# Refining a nanobody against an O-methyltransferase, round by round

The target is an O-methyltransferase from Bacillota, and the binder is a nanobody; each chain is numbered sequentially from its first residue.

Target sequence: MITLDKLEDYALRHDIPIMQKEGITYLINELNKHQAHSVLEIGSAIGYSGMMMALNTKGLLVESIERDDLRYQQALDNIHKYHLTDRIHLIHADALEYDKRLLKFAPYDCLFIDGAKAQYRKFFEKYIDLLKEDGFVLADNLDFHGMIFDIEHIKNRNTRALVRKIKKFKDWIFNHDEYQAHYIELGDGLCLITRKDRK

Starting nanobody sequence: EVQLVESGGGLVQAGGSLRLSCAASGRTSSIVVMGWFRQAPGKERTFVARILVSDGSTYYADSVKGRFTISRDNAKNTVYLQMNSLKPEDTAIYYCAAVVLLEVNVWETYWGQGTQVTVSS

In silico complex, binder last:
Amino acid sequence: MITLDKLEDYALRHDIPIMQKEGITYLINELNKHQAHSVLEIGSAIGYSGMMMALNTKGLLVESIERDDLRYQQALDNIHKYHLTDRIHLIHADALEYDKRLLKFAPYDCLFIDGAKAQYRKFFEKYIDLLKEDGFVLADNLDFHGMIFDIEHIKNRNTRALVRKIKKFKDWIFNHDEYQAHYIELGDGLCLITRKDRK
Amino acid sequence: EVQLVESGGGLVQAGGSLRLSCAASGRTSSIVVMGWFRQAPGKERTFVARILVSDGSTYYADSVKGRFTISRDNAKNTVYLQMNSLKPEDTAIYYCAAVVLLEVNVWETYWGQGTQVTVSS
């Protein structure tokens, strides 16, 4: 697996959250099992996950949406520095406001959700029709640093409300009629979601 | 700048076949994806099929899988859509599309003018 050690060190030194090594390794393995050709990523941050996916999945096209001005610019600079400008289309937008008809690499083998955690159901509902029938969704950070397991002891009111929304998403997707969800106990909790068989 | 010209549409009876062509010209070396979409009267444009330039990988909408085949002539930058076992529900304007990388992080989708396919019962 090709690594981005300098970028990982940079993120650590500047307290920039990036996907944990176990989580990104799991995602890359899933992409290779599917022989994936395209992925939609919601939440680019500094470009770490998008670049790791492109570097470790031959021919993969990454379309990635980032709302934050600073993070978008950092991701763009990194994609250029690592020579991935012909593999990654970076979009500066709010994923809930973006016109999905402008997306270039649909339909996707993978929908990777790593954006604003309160909005995971909305991201899923908006973009799921662009996923291939045999594609998968991966949602990251569902444990929210362990807080999902002890909501009653969260002191900050806004944080408690956010974590309740994450739990609500988990409950909803695990009971979905058309999709099956699997919890993966790696990193900060992953949820692998695939379409149920039609028979 | 990329220009796309579709041809091969027409009127055909149910169960028949048609072959659509889409010839690309201009900055064709920067094309990454080519594909077909269709728009039935009063409905939104929907995905039909696409082919990746890099390795020729194809993907099809469920409604056309097994009946339609997308292919590409590498030498001419032309993509084809072979449509077999046509049904009245396949009646639509068929659009060719090409996804192009123009400059660093500047991606565009170019569309053809469309070609009418009408399948009579």

Everything below, structures and effects on binding alike, is computed from predicted models and scored at the interface; nothing is measured.

## CDR3 against the target's T85–F105 surface and the N105 site

Round 1 introduces Y59R/V104Y/W107Y. Predicted affinity falls sharply, and the starting design remains the current lead. In that lead, Y59 in CDR2 lies against the target's P107 and K132 and hydrogen-bonds to the backbone of E133. In CDR3, V104 sits against H80 and T85, while W107 covers D86, H89, K104 and F105. The variant's pose is too uncertain for its new contacts to be read. One plausible cost is charge: R59 would put a positive side chain where the target already has K132. The three mutations can't be separated, though.

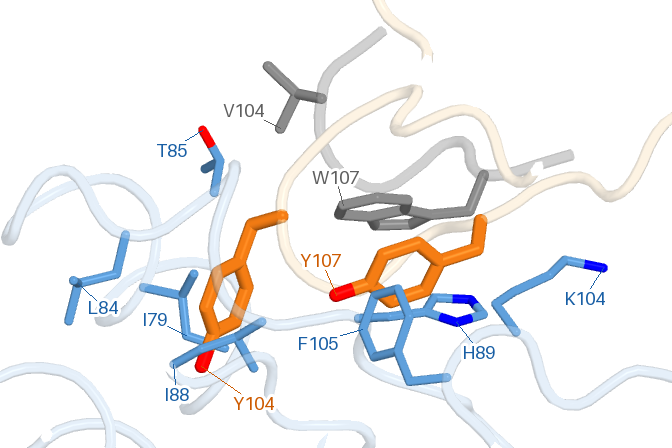
V104Y and W107Y laid onto the earlier design's pose, with old side chains in gray, new ones in orange, and target residues including T85, H89, K104 and F105 in blue. Dashes in these pictures mark polar contacts in a single prediction; the text counts only contacts that most of the models share.

Round 2 tries S30G/W107Y/T109E. Computed binding goes down by a large margin, so the lead is unchanged. S30, in CDR1, has no lasting contact with the target to lose. T109, near the end of CDR3, hydrogen-bonds to the target's K104, and W107 spans the same neighborhood. Again the model settles on no reliable placement. Charge alone doesn't account for this, since a glutamate near K104 should be attracted to it. The smaller ring of Y107 may leave part of this surface uncovered, but the round does not isolate it.

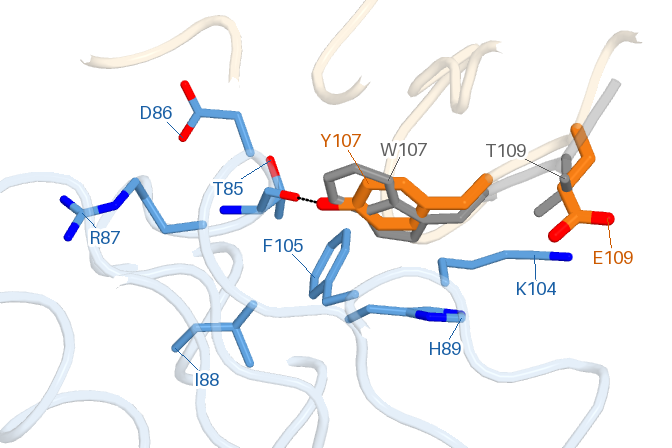
W107Y and T109E, drawn with target residues including D86, H89, K104 and F105.

Round 3 makes L101H/V104I, both in CDR3. Predicted affinity increases, and this double mutant becomes the current lead. L101 rests against the target's D86; H101 keeps that contact and adds a hydrogen bond to the backbone of T85. I104 touches H80 and T85 just as V104 did. Elsewhere, the hydrogen bond from D55 to the target's H37 disappears. The likeliest gain is the polar histidine, which forms a hydrogen bond that leucine's side chain cannot, though the two mutations arrive together.

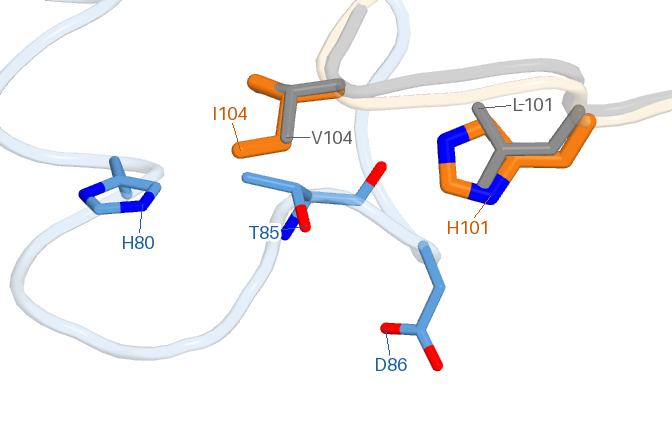
V104I and L101H beside the target's H80, T85 and D86.

Round 4 changes one residue, N105V, in the middle of CDR3. The variant scores far below the current lead and is not carried forward. N105 hydrogen-bonds to the target's Y72 and to the backbone of L90, and it also lies against L76 and L90. V105 retains only the contact with L76. H101 gains contact with T85, which does not make up the difference. Because this is a single mutation, the inference is fairly direct: valine's side chain is nonpolar and cannot replace either hydrogen bond.

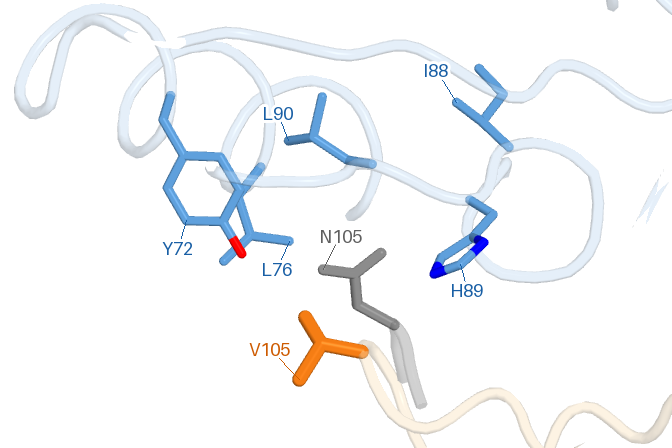
N105V, with target residues including Y72, L76 and L90.

Round 5 pairs I104P with E108Q, again in CDR3. The pair is computed to be unfavorable, and the lead stays as it was. I104 touches the target's H80 and T85, whereas P104 reaches only T85. Position 108 makes marginal contact with K104 both before and after, although the mutation removes a negative charge there. D62, in the framework, also loses its contact with E133. Proline's smaller side chain may explain the lost reach to H80, but the round cannot say how much each mutation matters.

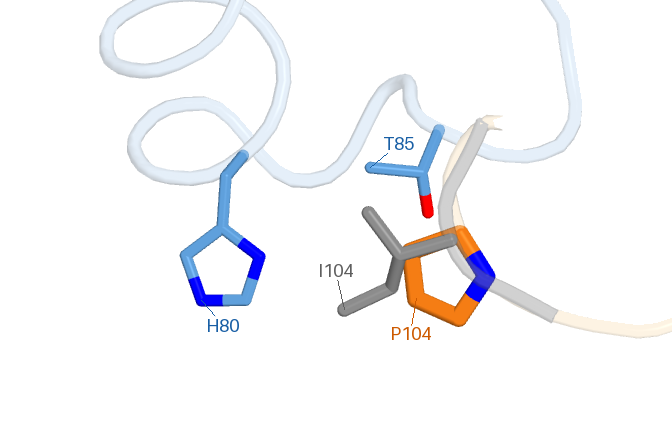
I104P next to the target's H80 and T85.

## CDR2 along H37, G59 and K132

Round 6 combines V32L/R50K/Y59F. Predicted affinity drops steeply, and the current lead is kept. V32, in CDR1, sits against the target's L61; L32 leaves it for a marginal contact with D86. In CDR2, R50 lies close to K132, an awkward pairing of like charges, and K50 finds a hydrogen bond to the backbone of F105 instead. F59 still meets K132 but loses P107 and the hydrogen bond to the backbone of E133. Phenylalanine has no hydroxyl with which to make that bond, which probably contributes. The share owed to each mutation stays open.

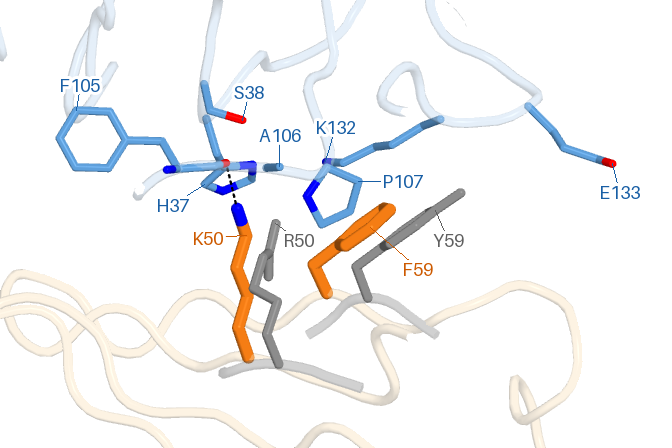
Y59F and R50K among target residues including F105, P107, K132 and E133.

Round 7 brings in D55E/S57Y/I104N. Computed binding goes up, and the triple mutant is the new current lead. The whole pose shifts. S57 had hydrogen-bonded to the target's H37; Y57 now lies over K58 and G59. E55 is only marginally near R87, and N104 has no lasting contact, so the isoleucine at 104 is evidently not required. Around them, V32 moves from L61 to D86, V33 takes up L61, and R50 leaves K132 to hydrogen-bond with S38. L52 gives up H37. The broad aromatic surface of Y57 is a reasonable source of the gain, but the shifted pose and the companion mutations prevent a firm assignment.

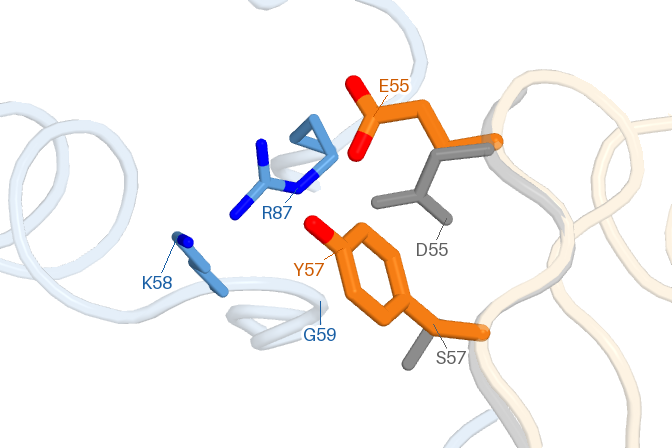
S57Y and D55E, with the old binder laid onto the new pose and the target's K58, G59 and R87 shown.

Round 8 tests Y59N/H101D/W107H. The combination is computed to be strongly unfavorable, and it is set aside. In the current lead, Y59 hydrogen-bonds to the target's D109 and also touches H37 and K132. H101 bonds to D86 and to the backbone of T85, and W107 covers H89 and F105. None of these can be traced in the variant, whose predicted placement is unreliable. D101 would bring a negative charge up to the target's D86, a likely source of repulsion, though two aromatic residues are replaced at the same time.

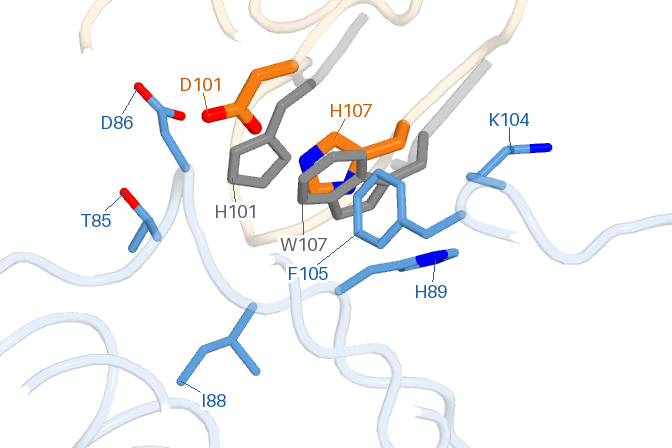
W107H and H101D laid onto the earlier design's pose, near target residues including T85, D86, H89 and F105.

Round 9 joins V32L/Y59T/V99Y. Predicted affinity falls far below that of the current lead, which is retained. L32 keeps its predecessor's contact with the target's D86. Y99, in CDR3, actually gains: it adds F105 and a hydrogen bond to the backbone of K104. T59, however, has only marginal contact with H37 and K132. Nearby, D62 exchanges its salt bridge with K132 for a hydrogen bond to the backbone of E133, V33 loses L61, and the backbone hydrogen bond from T58 to H37 is gone. Threonine is much smaller than tyrosine, which fits the thinner contact at 59, but the contacts do not fully explain so large a drop.

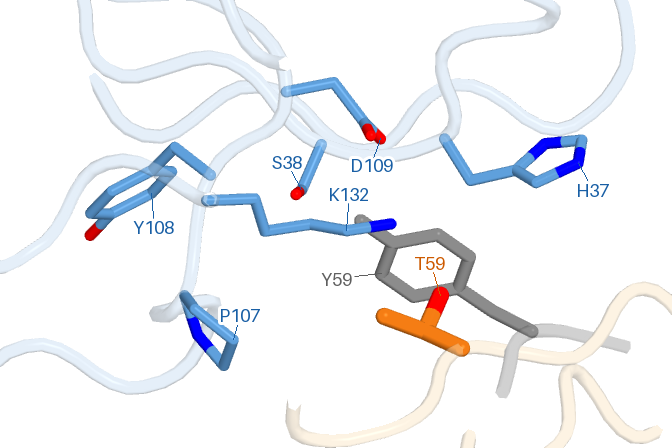
Y59T, with target residues including H37, D109 and K132.

## N105 and Y59, at opposite ends of the contact

Round 10 returns to CDR3 with N105Y. The mutation lowers computed binding, and the lead does not change. As in the valine variant, only the contact with the target's L76 survives; the hydrogen bonds to Y72 and to the backbone of L90 are both lost. Tyrosine is polar enough to hydrogen-bond, so the difficulty is more likely its size at a site that asparagine suits.

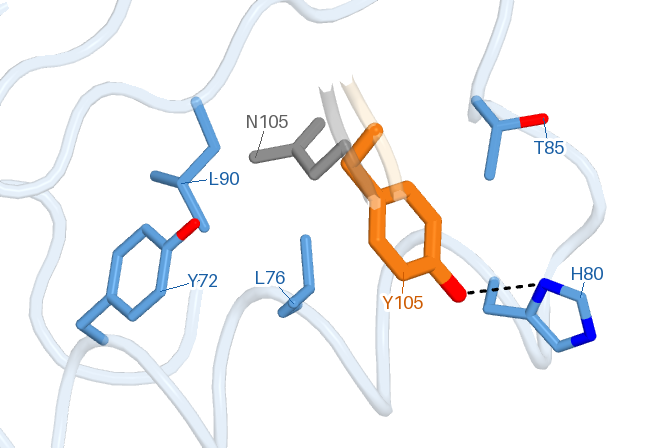
N105Y, with target residues including Y72, L76 and L90.

Round 11 applies L52F/Y57S/T58K across CDR2. Predicted affinity is essentially unchanged, so the current lead stays in place. The pose shifts once more. L52 had touched the target's G59; F52 lies against H37 and L61. S57 trades K58 and G59 for a hydrogen bond to H37, while K58 on the binder loses the backbone hydrogen bond that T58 made to H37. Y59 gains P107 and a hydrogen bond to the backbone of E133, but R50 loses S38. Gains and losses appear to offset each other, with no single mutation isolated.

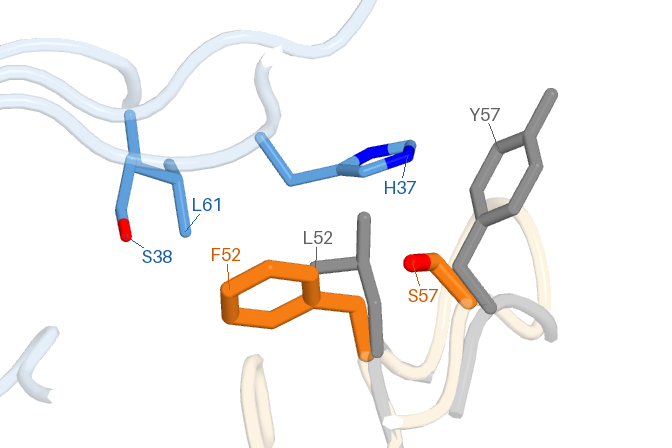
L52F and Y57S, with the old binder laid onto the new pose and the target's H37, S38 and L61 shown.

Round 12 makes Y59S alone. It scores level with the current lead and is not carried forward. The serine loses the target's D109 but still touches H37 and forms a hydrogen bond to K132. R50 gains a hydrogen bond to the backbone of P107, Y57 reaches H37, and W107 reaches K104. Against that, D62 loses its salt bridge with K132, and V32 and V33 lose D86 and L61. Serine is small but keeps a hydroxyl, so some polar contact survives, and the neighbors seem to absorb the rest.

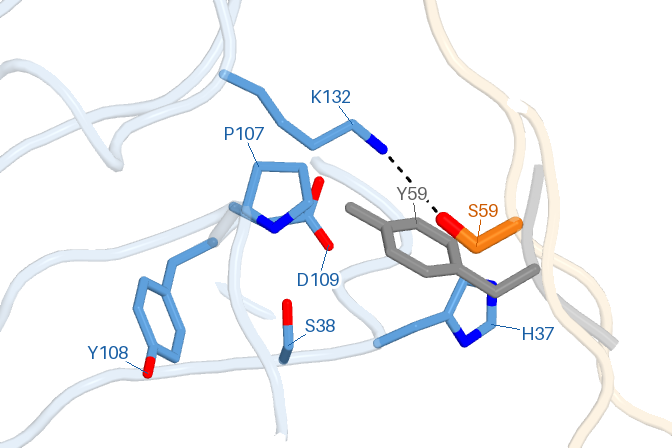
Y59S, with target residues including H37, P107, D109 and K132.

## CDR1 beside L61, and its CDR2 and CDR3 neighbors

Round 13 trims CDR1 with V33A. Predicted affinity decreases, and the current lead holds. V33 sits against the target's L61, and A33 has no lasting contact. The losses spread: R50 no longer bonds to S38, and Y59 gives up D109. D62 also ends up close to E133, a pairing of like charges, while W107 gains K104. The smaller alanine probably leaves a gap beside L61. Yet the serine variant at 59 lost the same contact at no net cost, so that gap is unlikely to be the whole story.

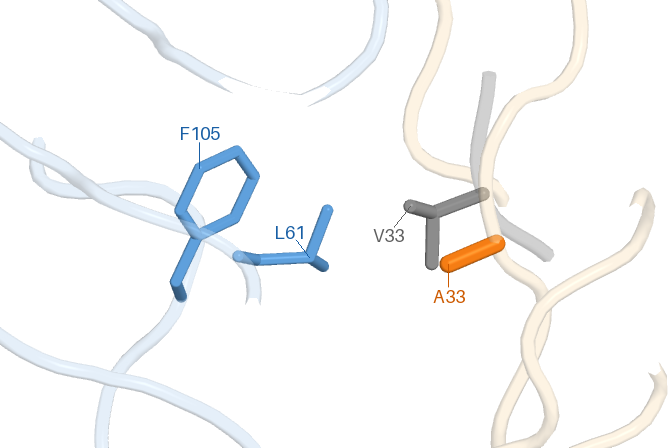
V33A beside the target's L61 and F105.

Round 14 sets V32K/Y59R/W107E. Computed binding goes down heavily, and nothing is carried forward. The lead's contacts at these positions run from D86 (V32) through H37, D109 and K132 (Y59) to H89 and F105 (W107), and the variant has no dependable pose in which to look for replacements. K32 could in principle attract D86. E107, though, replaces a large aromatic surface with a small charged one, which is a plausible part of the cost.

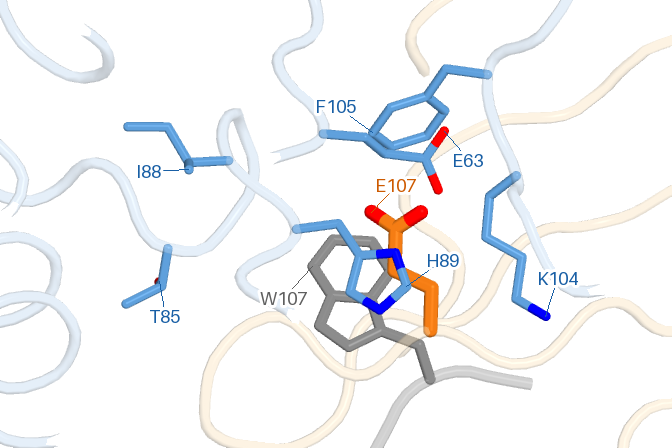
W107E laid onto the earlier design's pose, near target residues including H89, K104 and F105.

Round 15 gives position 105 a small polar residue, N105S. The variant scores below the current lead, which is kept. Only marginal contact with the target's Y72 and L76 remains, and both hydrogen bonds are gone. Serine is polar, but its side chain is shorter than asparagine's and probably falls short of these partners.

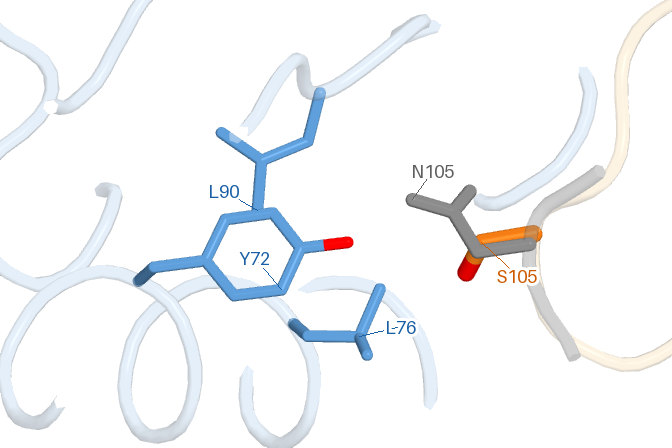
N105S beside the target's Y72, L76 and L90.

Round 16 swaps one CDR2 residue, L52M. Predicted affinity rises, and the mutant becomes the current lead. L52 touched only the target's G59; M52 keeps G59 and adds L61 and R87. R50 moves its hydrogen bond from S38 to the backbone of H37, Y57 reaches H37, and Y59 reaches S38. V33 loses L61, which M52 now contacts. Methionine's longer, flexible side chain plausibly accounts for the wider reach.

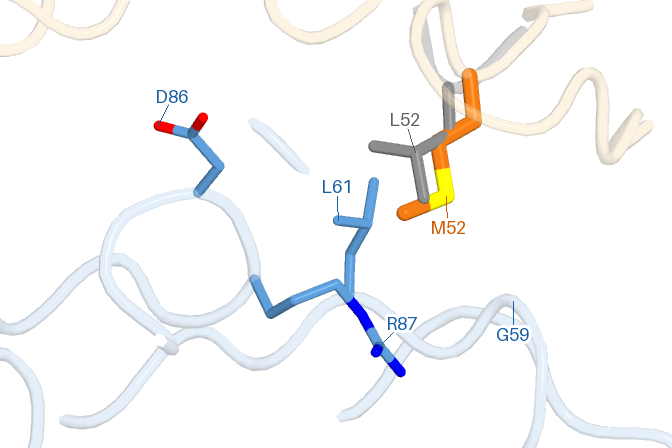
L52M, with the target's G59, L61, D86 and R87.

## The whole interface

The last lead is the best design overall, and its computed binding is far above that of the start. It carries L52M/D55E/S57Y/L101H/V104N.

Final nanobody sequence: EVQLVESGGGLVQAGGSLRLSCAASGRTSSIVVMGWFRQAPGKERTFVARIMVSEGYTYYADSVKGRFTISRDNAKNTVYLQMNSLKPEDTAIYYCAAVVHLENNVWETYWGQGTQVTVSS

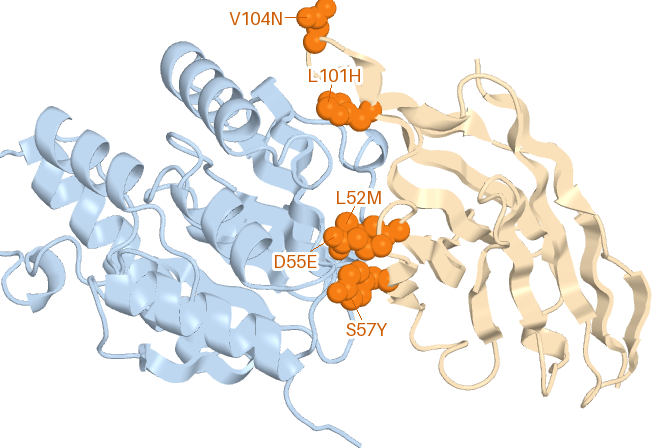
The whole final complex, with the target in pale blue, the binder in pale orange, and the side chains that differ from the start as orange spheres.

## What this target wants from a binder

The predictions most clearly favor asparagine at binder position 105. Valine, tyrosine and serine each lose its hydrogen bonds to the target's Y72 and L90 backbone, and each lowers computed binding on its own. The site appears to want a polar side chain of asparagine's size.

At 52, a long, flexible nonpolar side chain is favored: methionine, tested alone, spans G59, L61 and R87. At 33, valine is preferred to alanine, although its direct contact with L61 is absent from the final model.

Other lessons carry more doubt. Histidine at 101 suits the polar edge formed by T85 and D86, and aspartate there risks repulsion from D86. Tyrosine at 57 covers K58 and G59, yet a variant that reverts it to serine alongside other changes scores level. Tryptophan at 107 looks worth keeping, since every combination that replaces it falls steeply, but it is never tested alone.

Position 59 is more forgiving than its many contacts suggest: serine alone is neutral. Arginine there, close to K132, appears only in combinations that fail in the predictions. Position 104 tolerates valine, isoleucine or asparagine, so it need not carry the interface. Overall, the predictions favor keeping the hydrogen bonds at 105 and the aromatic cover at 107, extending nonpolar reach from 52, and avoiding like charges beside D86 and K132.